# Side-chain swaps in a minibinder against Sphingobacterium UPF0102 protein SAMN05421877_103179

Target sequence: MENRKIRGQKGEEMAVLFLKRIGFQIIALNWRCKNLEVDIIAMDVGMLVFVEVKYRSSGNYGDHRNQISTQKMHALFRAAQAYLEESAYQVEIRFDVVCFVDNKLNYIKDAFWKY

Starting binder, a 94-residue minibinder: PRKVVEVVKVVTNKEYGRTFVVVRVRDEDDDDPDRAEKFRITIALNGDTADVSVKNQSREETFRIRRDDLEDMIRRALRKLMELFGIDGEYRIN

The two are predicted to dock like this:
């Protein structure tokens, strides 16, 4: 019987509770458009935040930036663009990561920027 | 080399009293957007003043300015960005 790892729906629920606790308004969960998806979309005082939920073990040491692949970053950029085209609001956006490392929540605000 | 500080985007959220200014900084002779350093300026109104945040991916500086019309506040924020981050050059508001 393995120890339960925080994954999937459970991890996303914990991330949502955390984001609400720090003042975010949750807008959408598991948003999809065609083959694009975003785990959590939220509002942080006038800024629209696209949140990716990740899972890691502490045995994987490395550069903090290796938590999101370049391909995943580009997929999130495309998803954000698609979301904004549907919403009609002019709004500044941000990309955050909630990472569970051995079941501990680690929040990375403004984790990557489009260049 | 001299830098060019360019305003890329200005987004005002009136409900929250906040304006977000996306800025890129590049060498004068290099207009490759992938090599430009990106900054975000947040101007948050607070009565007769505005709380200003200027950040890149590694460093954030905050300060307060007198509330004024938006263009003047953006100009002050850009000058302060250049001072705080040691940027020698000029800025442009598109």
């Amino acid at each position: 019987m393995e120890n339960r790892k925080i994954r999937g729906q459970k991890g996303e629920e914990m991330a949502v509770l955390f984001l609400k606790r720090i003042g975010f308004q949750i807008i959408a969960l598991n948003w999809r458009c065609k083959n694009l998806e975003v785990d959590i979309i939220a509002m942080d005082v006038g800024m629209l935040v696209f949140v990716e939920v990740k899972y890691r073990s502490s045995g994987n040491y490395g550069d903090h930036r290796n938590q999101i692949s370049t391909q995943k970053m580009h997929a999130l950029f495309r998803a954000a663009q698609a979301y904004l085209e549907e919403s009609a609001y002019q709004v500044e956006i941000r990309f955050d990561v909630v990472c569970f490392v051995d079941n501990k929540l680690n929040y990375i605000k403004d984790a990557f920027w489009k260049y | 080399p001299r830098k060019v500080v360019e305003v890329v985007k200005v987004v005002t959220n009136k409900e929250y009293g906040r304006t977000f200014v996306v800025v890129r900084v590049r060498d004068e002779d290099d207009d490759d957007p992938d090599r430009a350093e990106k900054f975000r300026i947040t101007i948050a109104l607070n009565g007769d003043t505005a709380d200003v945040s200027v950040k890149n991916q590694s460093r954030e500086e905050t300060f307060r300015i007198r509330r004024d019309d938006l263009e003047d506040m953006i100009r002050r924020a850009l000058r302060k960005l250049m001072e705080l981050f040691g940027i020698d050059g000029e800025y442009r508001i598109n």

Every structure and outcome here is a computer prediction, and none is a laboratory measurement.

## Design 1: F20V

Is the F20V variant likely to gain or lose affinity for the target?

Prediction: Likely to lose affinity. In the starting binder, our first baseline, F20 sits on strand 2 and rests against the target's G46, M47 and E92. With valine there, the model finds no reliable way to dock the binder. Valine is also hydrophobic, but it is short and branched, so it probably cannot cover the surface that a flat ring covers. The baseline keeps F20.

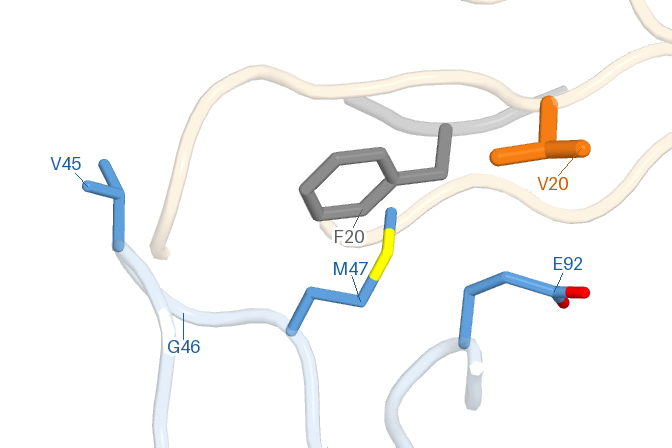
The F20V swap near target V45, G46, M47 and E92, with the old side chain in gray, the new one in orange and target residues in blue. In every panel, a dashed line is a polar contact in that particular model; the text counts only contacts that most of the models share.

## Design 2: K38P

What is your verdict on K38P: tighter, looser or the same binding?

Prediction: Looser. The binder's K38, on strand 3, lies against the target's W113 and Y115, and the proline variant has no dependable bound position. Proline lacks a backbone NH and restricts the chain's geometry, so it may distort the strand as well as removing the lysine's contacts. The swap is dropped.

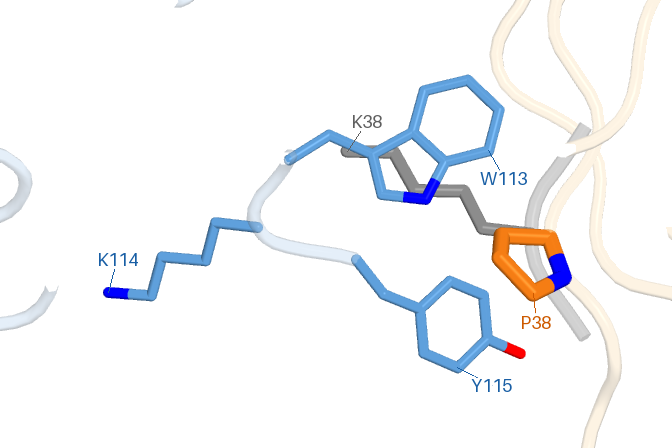
K38P beside target W113, K114 and Y115.

## Design 3: K38Q

Would K38Q be a gain or a loss for binding to the target?

Prediction: A loss. Glutamine is much easier to accommodate in a strand than proline, yet the model again cannot place the binder with confidence. Its neutral amide may be a poorer neighbour for target W113 and Y115 than lysine is, although no contacts are available to confirm that. The baseline is unchanged.

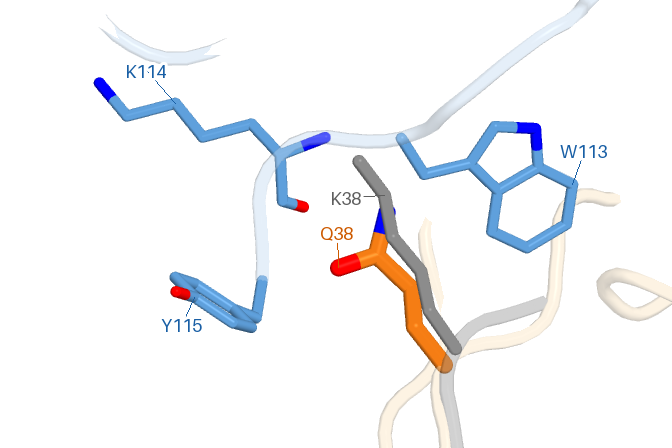
K38Q beside target W113, K114 and Y115.

## Design 4: V11F+R18I

Is binding preserved, improved or reduced after V11F+R18I?

Prediction: Preserved, roughly. On binder strand 1, V11 touches only target V91, whereas the larger F11 reaches Q90, V91 and E92. On strand 2, I18 leans on target V45 just as R18 does, so that contact does not seem to need a charge.

Meanwhile, the salt bridge from binder K9 to target E92 disappears. The extra packing and the lost charge pair may offset each other. Neither swap is carried forward.

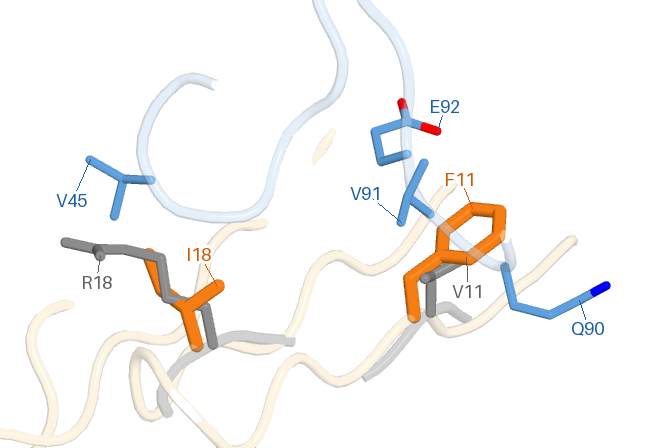
V11F+R18I with target V45, Q90, V91 and E92.

## Design 5: R24K

Should we expect R24K to gain or lose affinity?

Prediction: Likely to gain affinity. R24, on binder strand 2, has no lasting contact with the target, while K24 just grazes Y115, the target's last residue. The charge stays positive, and the slimmer lysine tip may fit more easily beside the ring, but so faint a contact explains little. The R24K design becomes the baseline.

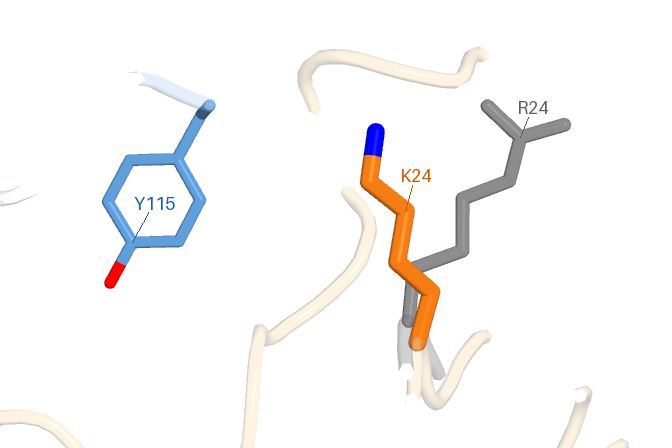
R24K next to target Y115.

## Design 6: Y16N

Does Y16N make binding tighter, looser or the same?

Prediction: Much looser. Y16 extends from a binder loop to cover target V45 and G46. With asparagine in its place, no convincing complex emerges. Glycine has no side chain, so the target offers exposed backbone here, a good resting place for a ring. A short, polar amide probably cannot supply the same cover. The baseline keeps Y16.

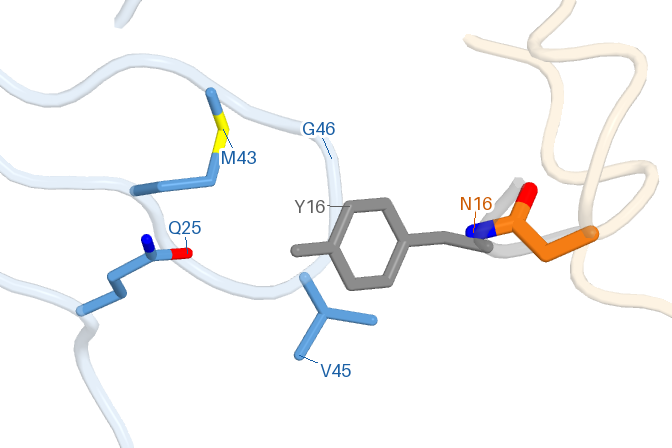
Y16N, with the variant overlaid on the earlier design's pose, near target Q25, M43, V45 and G46.

## Design 7: F20W+E37Y

Is F20W+E37Y a gain or a loss for binding?

Prediction: Neither one. W20 meets the same target residues as F20, namely G46, M47 and E92. On binder strand 3, E37 makes no consistent contact, and Y37 only brushes target Y115.

Set beside F20V, this suggests that position 20 suits an aromatic side chain and has room for a larger one, though the pair brings no clear benefit. Both swaps are set aside.

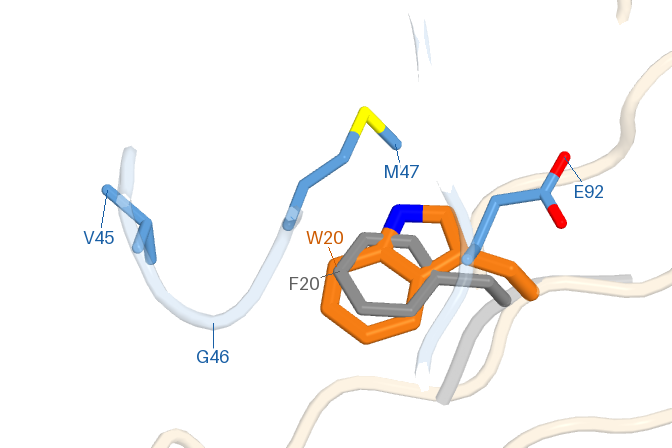
F20W against target V45, G46, M47 and E92.

## Design 8: R18E+K55R

After R18E+K55R, is binding preserved, improved or reduced?

Prediction: Greatly reduced. In the baseline, binder R18 rests on target V45, and K55 on strand 4 forms a salt bridge with target D110 while touching W113. The variant cannot be docked reliably.

K55R retains its positive charge. R18E reverses a charge and puts a carboxylate beside a hydrophobic valine, making it the likelier cause on chemical grounds, but this design cannot separate the two. Neither is kept.

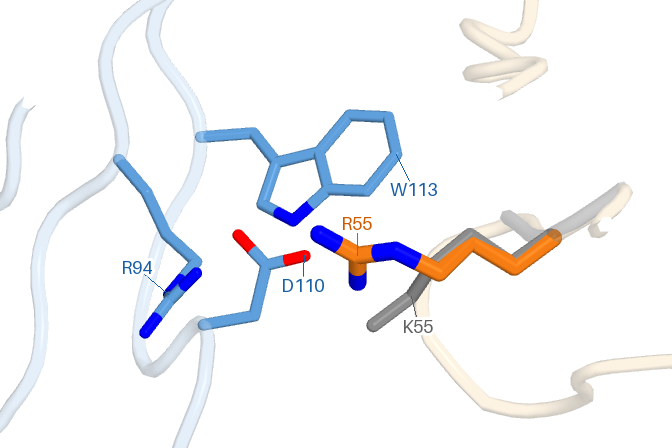
K55R, with the variant overlaid on the earlier design's pose, near target R94, D110 and W113.

## Design 9: F20M

Is affinity for the target likely to rise or fall with F20M?

Prediction: Likely to fall sharply. The model no longer settles on a bound arrangement once the ring facing target G46, M47 and E92 is replaced. Methionine is hydrophobic and far longer than valine, so reach and greasiness appear insufficient. A broad, rigid face, which phenylalanine and tryptophan share, is the more plausible requirement. F20 stays.

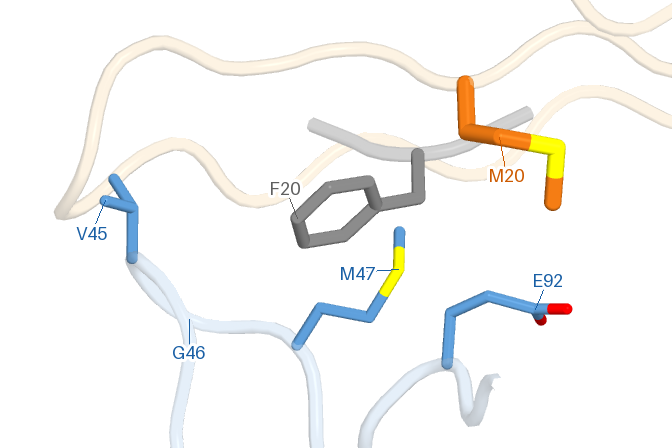
F20M near target V45, G46, M47 and E92.

## Design 10: K9R+K55R

What is your verdict on K9R+K55R: tighter, looser or the same?

Prediction: Tighter. Binder R9 maintains the salt bridge to target E92, and R55 maintains the one to D110. Position 55 trades its contact with W113 for one with target K109, despite bringing two positive charges close together. Elsewhere, binder V11 gains contact with E92 and binder N13 forms a hydrogen bond to the G46 backbone, while binder R40 loses its hydrogen bond to the backbone of target I93.

Arginine's broad guanidinium group may engage the two carboxylates better, but neither swap can take the credit alone. K55R is evidently tolerable here, which adds to the suspicion on R18E in design 8. The new baseline carries R24K+K9R+K55R.

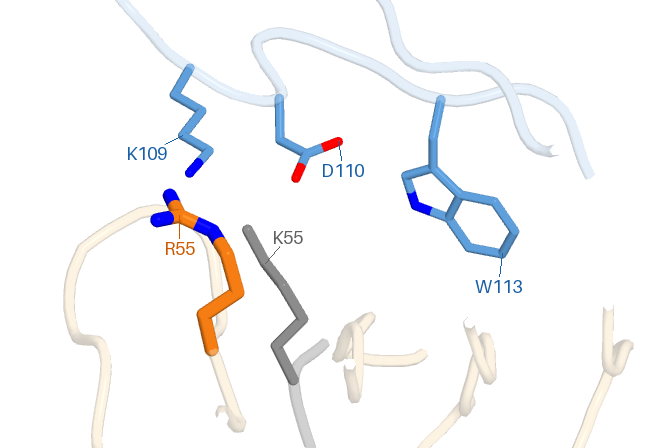
K55R among target K109, D110 and W113.

## Design 11: K38N+E60L

Would K38N+E60L count as a gain or a loss for binding?

Prediction: A large loss. In this baseline, binder K38 lies against target W113, while E60 on strand 5 has no regular partner on the target. The variant yields no trustworthy complex.

K38N echoes K38Q by putting an amide near the tryptophan, so it may be responsible. However, E60L could also disturb the binder itself by replacing a charged side chain with a hydrophobic one. Both swaps are discarded.

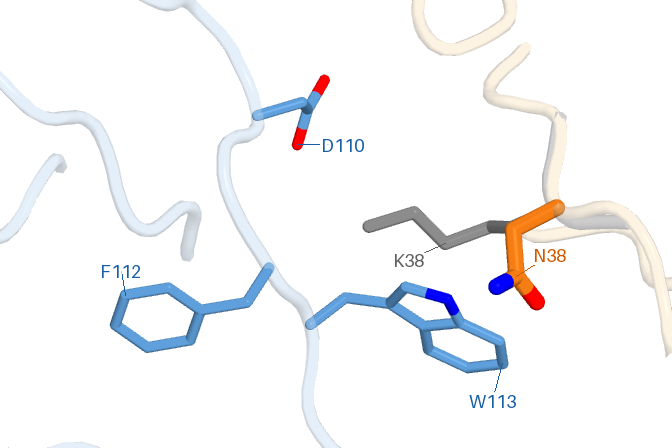
K38N, with the variant overlaid on the earlier design's pose, near target D110, F112 and W113.

## Design 12: F20L+V22I

Does F20L+V22I leave binding preserved, improved or reduced?

Prediction: Greatly reduced. Both positions lie on binder strand 2, where F20 covers target G46, M47 and E92 and V22 touches W113. After the swaps, the binder's placement is uncertain.

Leucine, like valine and methionine, lacks a ring, so the result fits the pattern at position 20. The extra bulk of I22 might also crowd W113, and the two effects cannot be told apart. The baseline stands.

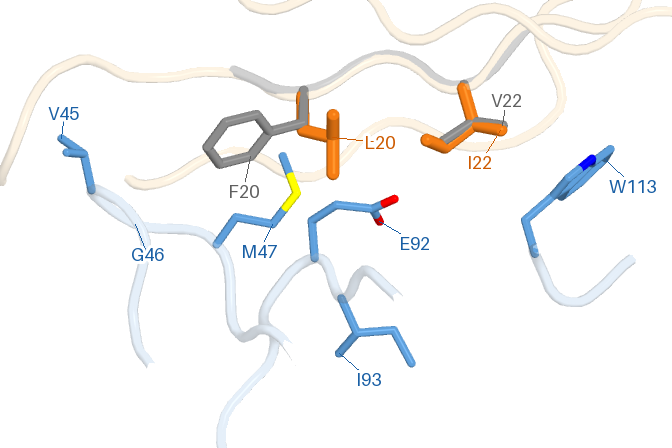
F20L+V22I, with the variant overlaid on the earlier design's pose, near target V45, G46, M47, E92, I93 and W113.

## Design 13: P33E

Is the P33E variant likely to gain or lose affinity?

Prediction: Likely neither; affinity probably holds. Position 33 lies in a binder loop, and neither proline nor glutamate there keeps in touch with the target. Added charge and backbone freedom seem to matter little this far from the interface. The swap is not adopted.

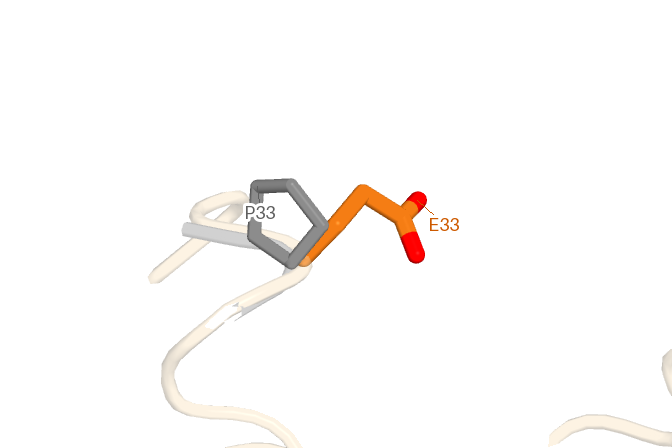
P33E, with no target residue close enough to be drawn.

## Design 14: R18Y

Tighter, looser or the same: what does R18Y do to binding?

Prediction: Much looser. Binder R18 lies against target V45, and the tyrosine variant has no well-defined docking position. Isoleucine preserves this contact in design 4, so losing the charge is unlikely to be the whole story. Arginine and isoleucine both offer aliphatic carbons to the valine, whereas a rigid ring may fit poorly. R18 remains.

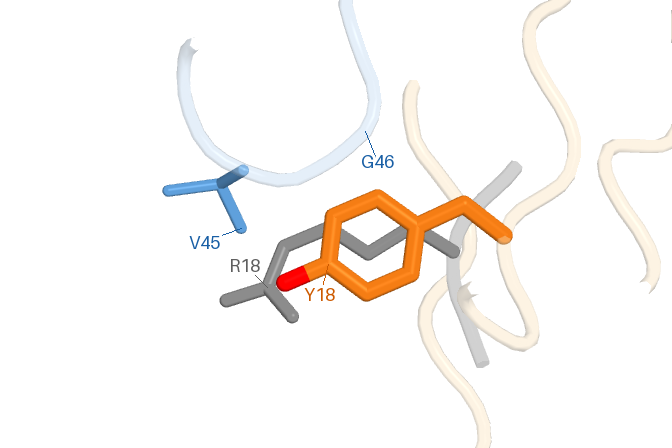
R18Y near target V45 and G46.

## Design 15: R9A+D34M

Would R9A+D34M be a gain or a loss for binding to the target?

Prediction: A loss. Alanine cannot form the salt bridge that binder R9 makes with target E92. The binder docks differently, with A9 now against target F77. Position 34, in a binder loop, has no persistent target contact as either aspartate or methionine.

The shift suggests that the R9 charge pair helps hold the binder in place, although an indirect effect of D34M cannot be excluded. Neither swap is retained.

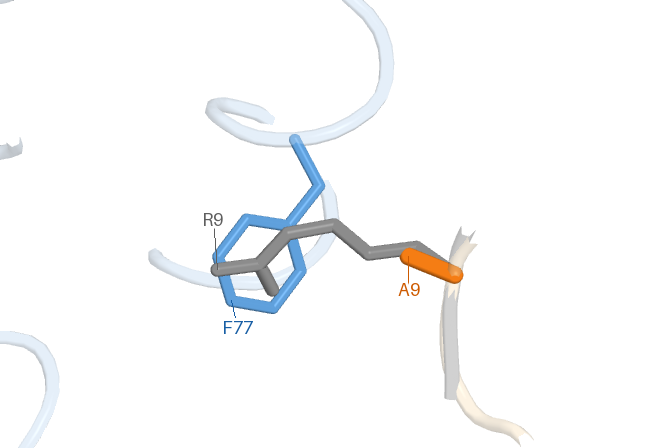
R9A near target F77, with the old binder overlaid on the new pose.

## Design 16: V11K+K38G

Is binding preserved, improved or reduced following V11K+K38G?

Prediction: Improved. Binder V11 touches target Q90, V91 and E92 in the baseline, while K11 contacts only E92, bringing a positive side chain near that acid. G38 gives up the lysine's packing on target W113, but its backbone forms a hydrogen bond with Y115. Binder R9 now also packs against E92 and bonds to the backbone of target K114, and binder R40 recovers its hydrogen bond to the I93 backbone.

Lysine is therefore not essential at position 38. Glycine may let the target's tail approach the strand in a way that proline, glutamine and asparagine do not. Because the swaps arrive together, their individual shares are unknown. Both enter the baseline.

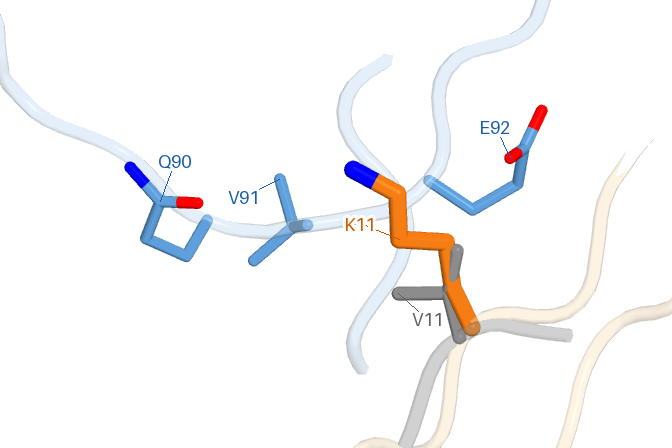
V11K beside target Q90, V91 and E92.

## The final design: K9R+V11K+R24K+K38G+K55R

Design 16 is the best overall. It is predicted to bind far better than the starting binder, and its interface is modelled with confidence.

Final sequence: PRKVVEVVRVKTNKEYGRTFVVVKVRDEDDDDPDRAEGFRITIALNGDTADVSVRNQSREETFRIRRDDLEDMIRRALRKLMELFGIDGEYRIN

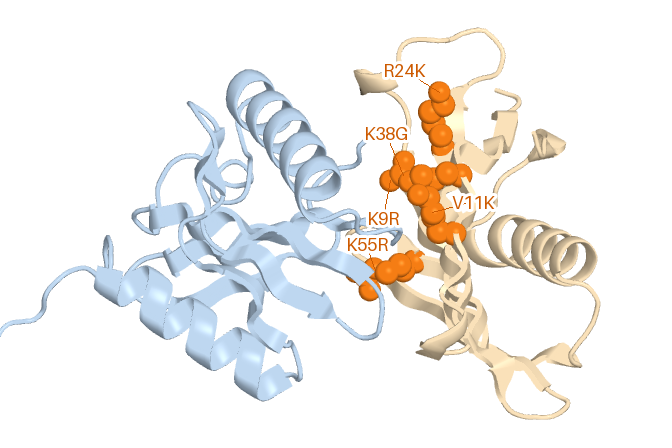
The whole final complex, with the target in pale blue, the binder in pale orange and the side chains that differ from the start as orange spheres.

## What this target wants from a binder

The predictions favor aromatic cover for the target's V45, G46 and M47, supplied by tyrosine at binder position 16 and phenylalanine, or possibly tryptophan, at 20. Position 18 appears to suit arginine or isoleucine against V45.

They also favor positive side chains facing the target's E92 and D110. Binder R9 pairs with E92 and R55 with D110, while K11 lies against E92. R40, never swapped, bridges both acids and touches target M47, R94 and W113.

Along the target's tail, the favored arrangement has binder V22 against W113, V8 and K24 against Y115, and glycine at 38 making a backbone hydrogen bond, a swap tested only alongside V11K. Hydrogen bonds from binder N13, R9, R40 and Q57 to the target backbone complete the interface.

The predictions argue against non-aromatic residues at binder position 20, asparagine at 16, tyrosine at 18, and proline or glutamine at 38. R18E, K38N and R9A are also worth avoiding, though each is seen only with a second swap.